Nanobody substitutions at a hydrophobic face of a conserved domain protein

The surface covered by this nanobody was a largely hydrophobic patch on a target known as Conserved domain protein. Strands supplied aliphatic and aromatic side chains, and the adjoining loops were rich in proline and glycine.

Target sequence: MKVVVKLFGGIKSEKDFPRNEEKDLIVETEKPLTIYELIDFLSLNKKPFIVVLNGVILTNLSIQIKDGDEISLFPPIAGG

Starting nanobody (VHH): QLQLVESGGGLVQPGGSLRLSCEASGFTFSIMFMAWYRQAPGKQRELVAFISYDDDTLYADSVKGRFTISRDNAKNTVYLQMNSLRPEDTAIYYCAKISLDRSGYVTQYWGKGTPVTVSS

In silico complex, binder last:
Amino acid sequence: MKVVVKLFGGIKSEKDFPRNEEKDLIVETEKPLTIYELIDFLSLNKKPFIVVLNGVILTNLSIQIKDGDEISLFPPIAGG
Amino acid sequence: QLQLVESGGGLVQPGGSLRLSCEASGFTFSIMFMAWYRQAPGKQRELVAFISYDDDTLYADSVKGRFTISRDNAKNTVYLQMNSLRPEDTAIYYCAKISLDRSGYVTQYWGKGTPVTVSS
């Protein structure tokens, strides 16, 4: 299973991953992950993110990713 | 009191253009994520465009290259420039404020919407 992860606002993964031509991370796994598990796999689970999956802002991070998914992570913001 | 007021919708011919505006009040606009959604009759509301507080953007595939989201923090206003309009763009367009609550869950606040009809 392979997905593309876009990191915005200066977010950096501590792990090395292959990148596509746009410098997005290419993440390959043997089994499907939830969005929670993907964030943990990227070592980014210390704070919340706004998560966009295939152009949809997620309110439920228990959704399983599938092959070919595009995930965008935006850093948290103050207020709201 | 938090408010989002959309304007700029109307009737337009295919191939035409409209610019939607959303004036915000009651929160610190410059640090918020803003979005445009649309809802066509009988369909679920869908994300059209998203803009971060530092002007990073995302677009639905169906509107890429035709629509542009922008913001003016001095006017507390987010815009949606819609070009090359098609009949399938017909919908009520909603401005939205996107934020995280204290538990890290996404919350969304919606305006009343502005209708857009693309028809000959």
């Amino acid at each position: 299973m392979k997905v593309v992860v876009k990191l915005f606002g200066g977010i950096k993964s501590e792990k090395d991953f292959p990148r596509n031509e746009e410098k997005d991370l290419i993440v390959e796994t043997e089994k499907p992950l939830t969005i929670y598990e993907l964030i943990d796999f990227l070592s980014l689970n210390k704070k919340p993110f706004i998560v966009v999956l295939n152009g949809v802002i997620l309110t439920n991070l228990s959704i399983q990713i599938k092959d070919g998914d595009e995930i965008s992570l935006f850093p948290p913001i103050a207020g709201g | 009191q938090l408010q989002l007021v959309e304007s700029g919708g109307g009737l337009v011919q295919p191939g035409g253009s409209l610019r939607l505006s959303c004036e915000a009040s009651g929160f610190t606009f410059s640090i918020m994520f803003m979005a445009w959604y649309r809802q066509a009759p009988g369909k679920q509301r869908e994300l059209v465009a998203f803009i971060s507080y530092d002007d990073d953007t995302l677009y639905a595939d169906s509107v890429k290259g035709r629509f542009t989201i922008s913001r003016d923090n001095a006017k507390n206003t987010v815009y949606l420039q819609m070009n090359s309009l098609r009949p399938e763009d017909t919908a009520i367009y909603y401005c939205a404020k996107i934020s995280l609550d204290r538990s890290g869950y996404v919350t969304q606040y919606w305006g009343k919407g502005t209708p857009v009809t693309v028809s000959s």

All structures and binding outcomes here came from computation, and none from experiment. Numbering runs sequentially along each chain rather than by an antibody scheme, and residues belong to the binder unless marked as the target's. Each variant was built on and compared with the reference, the best design up to that point.

1. K97T and I98D changed neighbors in CDR3. K97 had no steady contact, while I98 rested on target I57. The variant scored below the reference. It could not be placed confidently on the target, so any reason is tentative, but aspartate probably suited an isoleucine partner poorly.

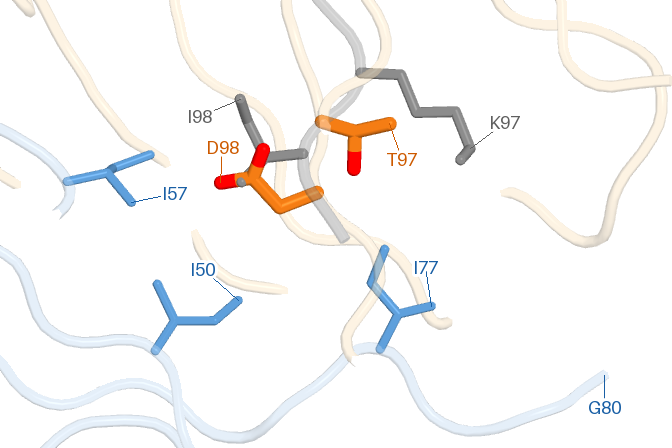
K97T and I98D near target I50, I57 and I77, with old side chains gray, new ones orange and target residues blue. The close-ups each come from a single predicted structure, whose polar contacts are dashed; the text follows the consensus of the predictions, so the two can differ.

2. I31M replaced a CDR1 residue that grazed target I77. Predicted binding was about the same, and the reference stood. Methionine reached target A78, a contact that apparently added little.

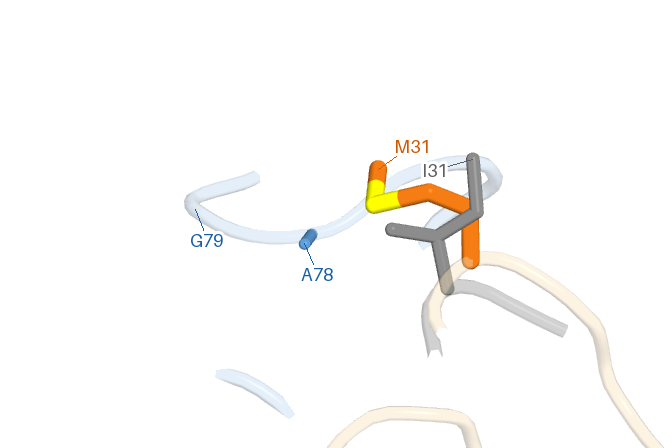
I31M with target A78 and G79.

3. M32L and F33L altered CDR1, where M32 lay against target I77 and F33 against target I50 and F74. The pair scored about level with the reference and was not kept. L32 made no steady contact and L33 retained only target I50. Elsewhere, F50 lost target I50 while Y53 gained target P75, perhaps in partial compensation.

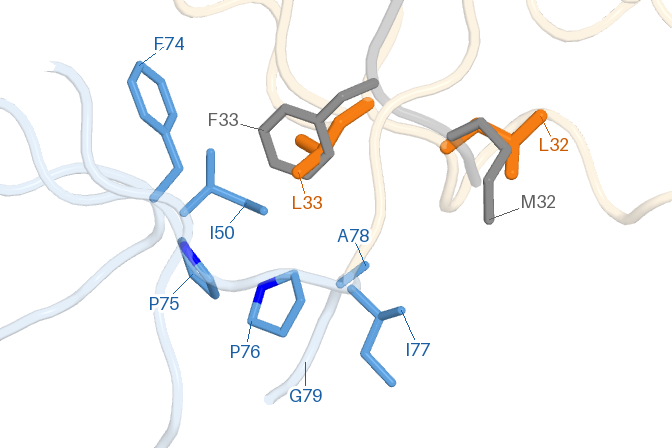
M32L and F33L with target I50, F74 and I77.

4. M32K came with L100V, which shortened a CDR3 residue touching target P48, F49, I50 and P76. The calculation showed no clear preference, leaving the reference in place. K32 gave up target I77, V100 kept only target I50 and P76, and F33 lost target F74. New packing by L47 on target G55 and Y53 on target P75 may have offset these losses.

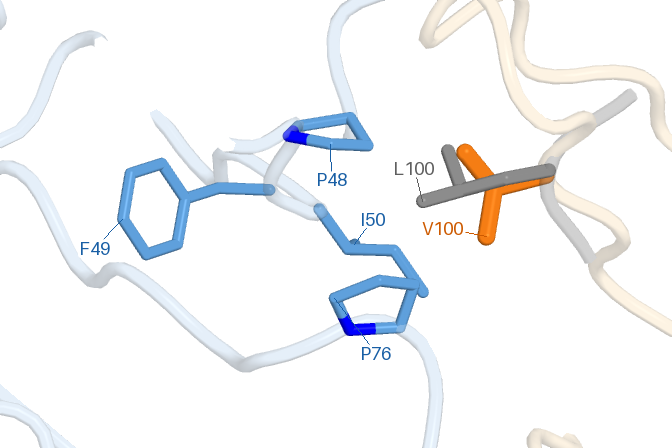
L100V with target P48, F49, I50 and P76.

5. F50L removed a CDR2 aromatic ring that met target I50, I57 and F74. Predicted binding was stronger, and this variant became the reference. Leucine kept target I57 and F74, and Y53 gained a hydrogen bond to the backbone of target P76. The smaller hydrophobic side chain may have let CDR2 settle more comfortably.

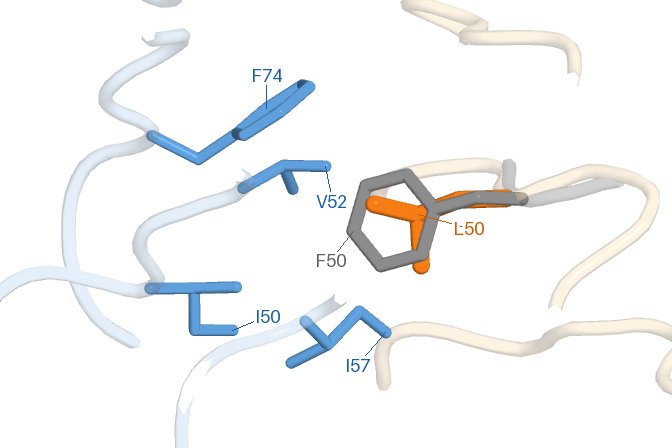
F50L with target I50, V52, I57 and F74.

6. I31D in CDR1 was paired with Y105Q in CDR3. In this reference I31 touched target G80, and Y105 had no steady partner. The calculation favored the pair, and both were carried forward. D31 had no lasting contact and Q105 only brushed target T59, but S52 gained packing on target F74 and Y53 on target P76. The benefit may have been indirect, and neither substitution can be credited alone.

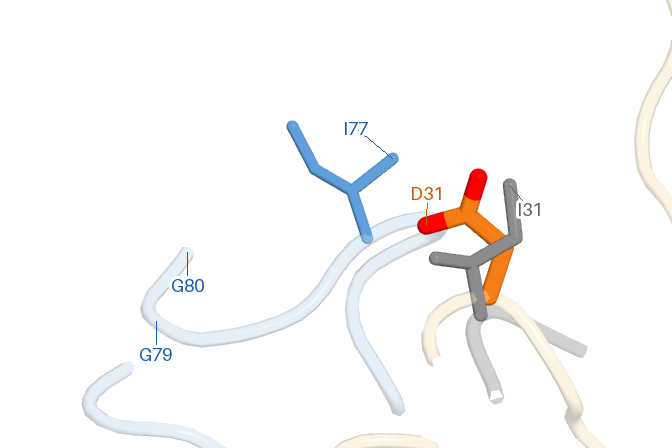
I31D with target I77, G79 and G80.

7. Y53V and L100Q came next. Y53 in CDR2 lay against target P76 and I77 and made its backbone hydrogen bond, while L100 covered target P48, F49, I50 and P76. The variant scored far above the reference and replaced it. Q100 hydrogen-bonded to the backbone of target P48 and I77 and packed against target I50 and I77. V53 only grazed target I77, which F33 and I98 now contacted, and framework L47 shifted from target I57 to G55. A glutamine amide can satisfy exposed backbone groups as leucine cannot, a plausible source of the gain, although V53 may have shared in it.

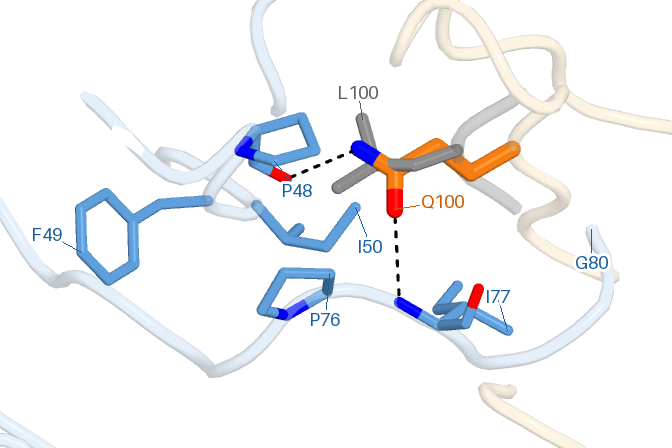
L100Q with target P48, F49, I50, P76 and I77.

8. S99F enlarged a CDR3 residue in slight contact with target I77. Predicted binding hardly moved, so serine stayed. The ring found no steady partner, which probably explains the indifference.

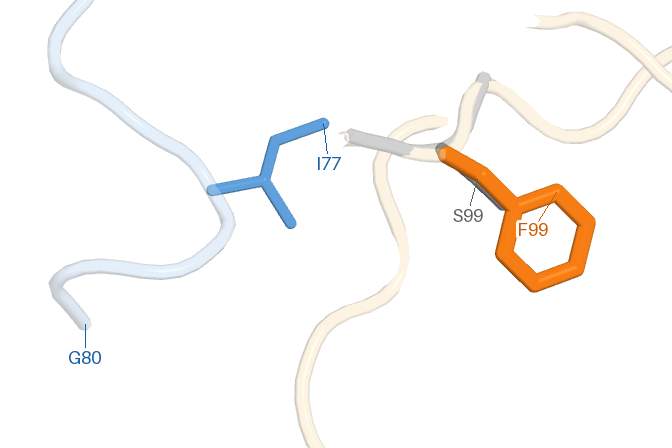
S99F with target I77 and G80.

9. S52G removed a CDR2 side chain resting on target F74, and G104L added one where CDR3 skimmed target P48. The calculation strongly disfavored this variant. G52 lost its contact and L104 merely brushed target F49. Q100 traded its hydrogen bond to target P48 for one to target F49 and left target I50, while I98 left target I77. Either the lost serine or a displaced CDR3 could have been responsible.

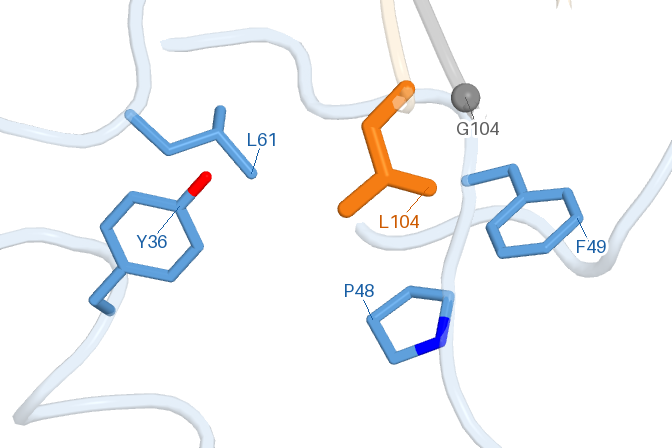
G104L with target P48 and F49.

10. L50Y and S99N replaced the leucine lying on target I57 and F74 and the serine beside target I77. Predicted binding was much weaker. Y50 contacted target V52 and I57 and hydrogen-bonded to the backbone of target G55, but lost target F74. N99 had no steady contact. Since position 99 had tolerated phenylalanine, the bulky tyrosine was the likelier cause, despite its new hydrogen bond.

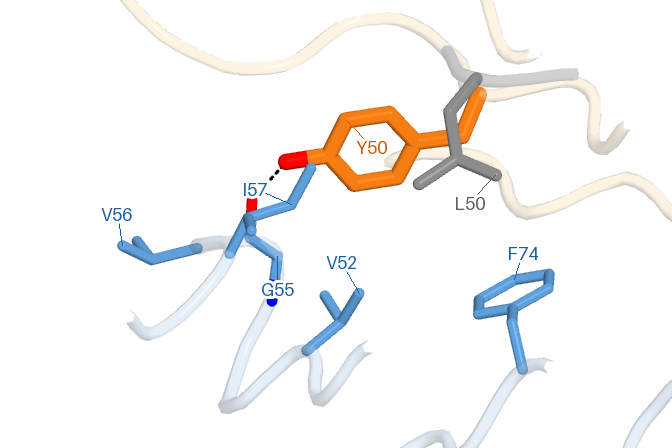
L50Y with target V52, G55, I57 and F74.

11. L50E changed the same leucine, together with V106S at a CDR3 valine lightly touching target I50, I57, L58 and T59. The variant scored far below the reference, and no reliable binding arrangement emerged. Burying a carboxylate between target I57 and F74 would probably be costly, though the serine's share was unknown.

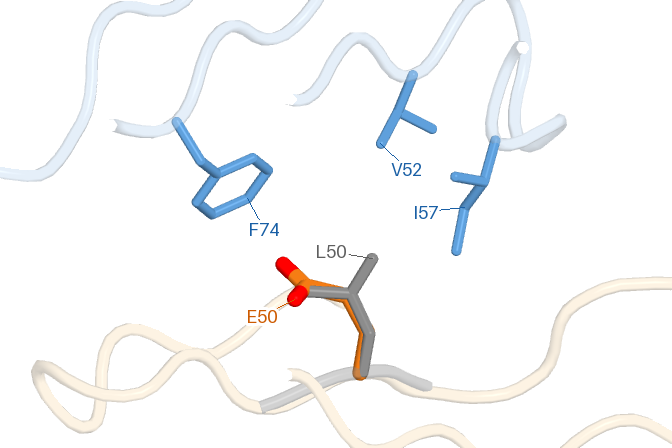
L50E, laid onto the reference's pose, with target V52, I57 and F74.

12. L50F restored the ring beside target I57 and F74, while Q108P replaced a CDR3 residue that grazed target I57. The pair was heavily disfavored by the calculation. F50 kept both partners, but D56 lost a hydrogen bond to the backbone of target G9, and I98 lost target I77. The ring's bulk or proline's backbone constraint might have shifted the binder.

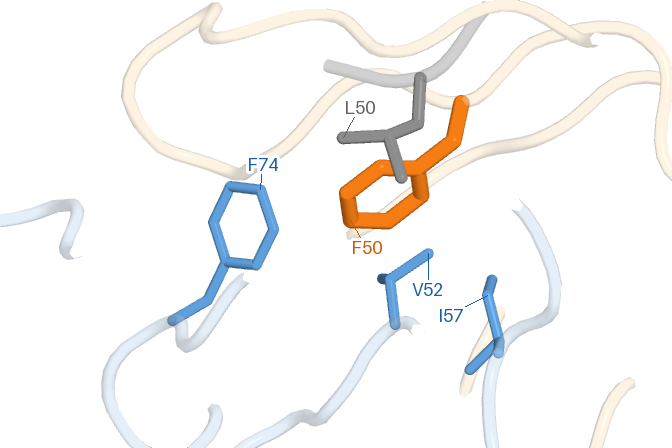
L50F with target V52, I57 and F74.

13. G104N and Q105S altered CDR3 residues in glancing contact with target P48 and T59, respectively. Predicted binding weakened sharply. N104, Q100 and V106 all packed against target F49, and S105 brushed it, but Q100 lost target I50 and its hydrogen bond to target P48. The same losses in variant 9 suggested that glycine at 104 helped position Q100.

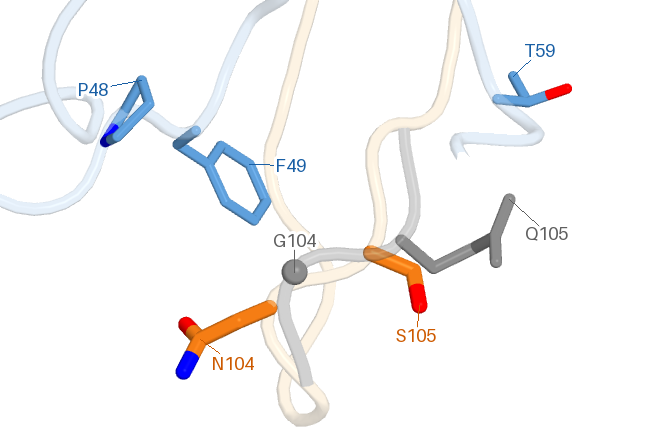
G104N and Q105S with target P48, F49 and T59.

14. L50F was made alone, at the leucine bridging target I57 and F74. It scored far below the reference. F50 held only target F74, I98 lost target I77, and K64 approached the like-charged target K6. The ring was thus sufficient for a large predicted penalty without the proline of variant 12, probably because it fitted the space poorly.

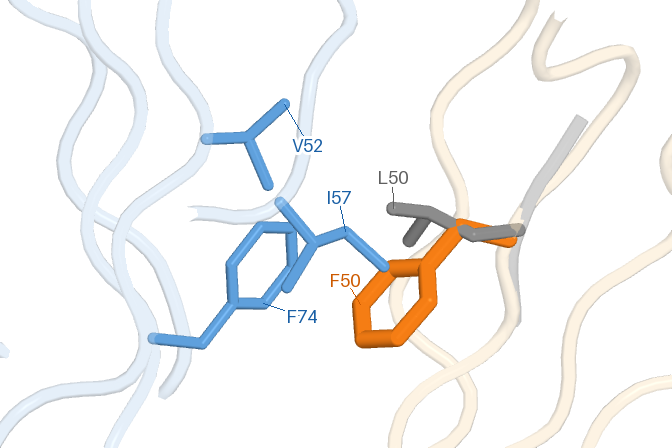
L50F with target V52, I57 and F74.

15. Q105D and V106T changed two residues that brushed target T59, the valine also skimming target I50, I57 and L58. The calculation disfavored them. D105 had no steady contact and T106 settled on target I50, while I98 and Q100 both stopped packing on target I77. The added charge or polarity may have nudged CDR3 out of place.

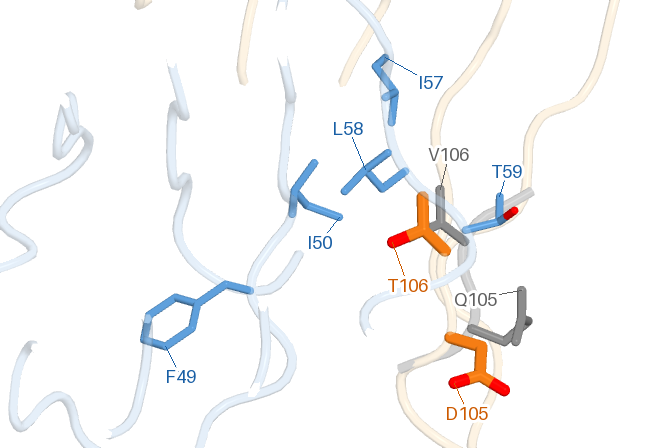
Q105D and V106T with target I50, I57, L58 and T59.

16. D31F and D56I made two aspartates hydrophobic. D31 grazed target I77 and A78, while D56 in CDR2 lay on target F8 and hydrogen-bonded to the backbone of target G9. Predicted binding was weaker. F31 found no steady partner, and I56 touched target F8 and F74 but could not make the hydrogen bond. Binder L58 also lost target V52. The missing bond was a plausible cause, though the substitutions were not separated.

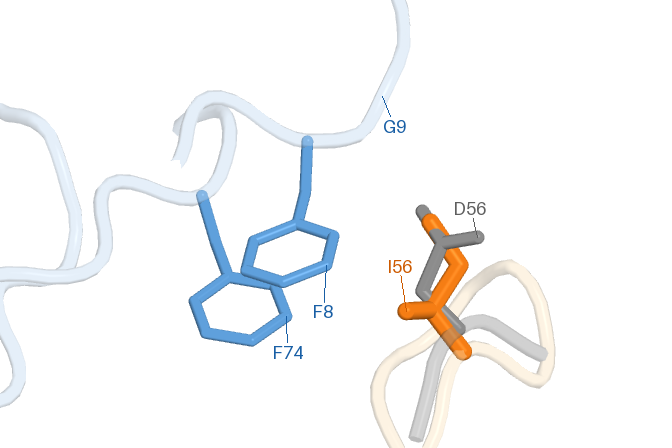
D56I with target F8, G9 and F74.

The best design overall was variant 7, carrying I31D, F50L, Y53V, L100Q and Y105Q. It scored far above the start, and its interface was predicted with moderate confidence.

Final sequence: QLQLVESGGGLVQPGGSLRLSCEASGFTFSDMFMAWYRQAPGKQRELVALISVDDDTLYADSVKGRFTISRDNAKNTVYLQMNSLRPEDTAIYYCAKISQDRSGQVTQYWGKGTPVTVSS

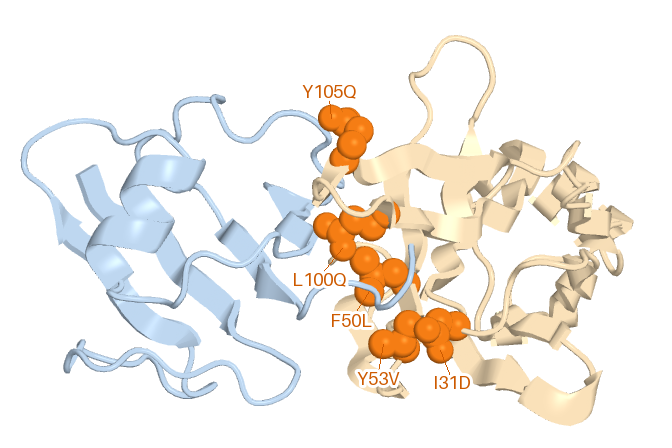
The final complex, with the target pale blue, the binder pale orange and side chains that differ from the start as orange spheres.

Against this target, the predictions favored a hydrophobic center supported by hydrogen bonds to loop backbone. F33, L50, L58 and I98 together covered target I50, V52, I57, F74 and I77, with help from L47 and S52. The clearest preference was for medium-sized, aliphatic leucine at position 50, where variants with an aromatic ring or a negative charge scored lower.

The other preferences came from paired substitutions and were less certain. The calculation favored glutamine at 100, reaching the backbone of target P48 and I77, alongside a compact valine at 53, and aspartate at 56, reaching the backbone of target G9. It disfavored variants that made I98 or V106 polar or put a side chain on G104. Extra packing was not rewarded where the hydrogen bond to target P48 or G9 was lost.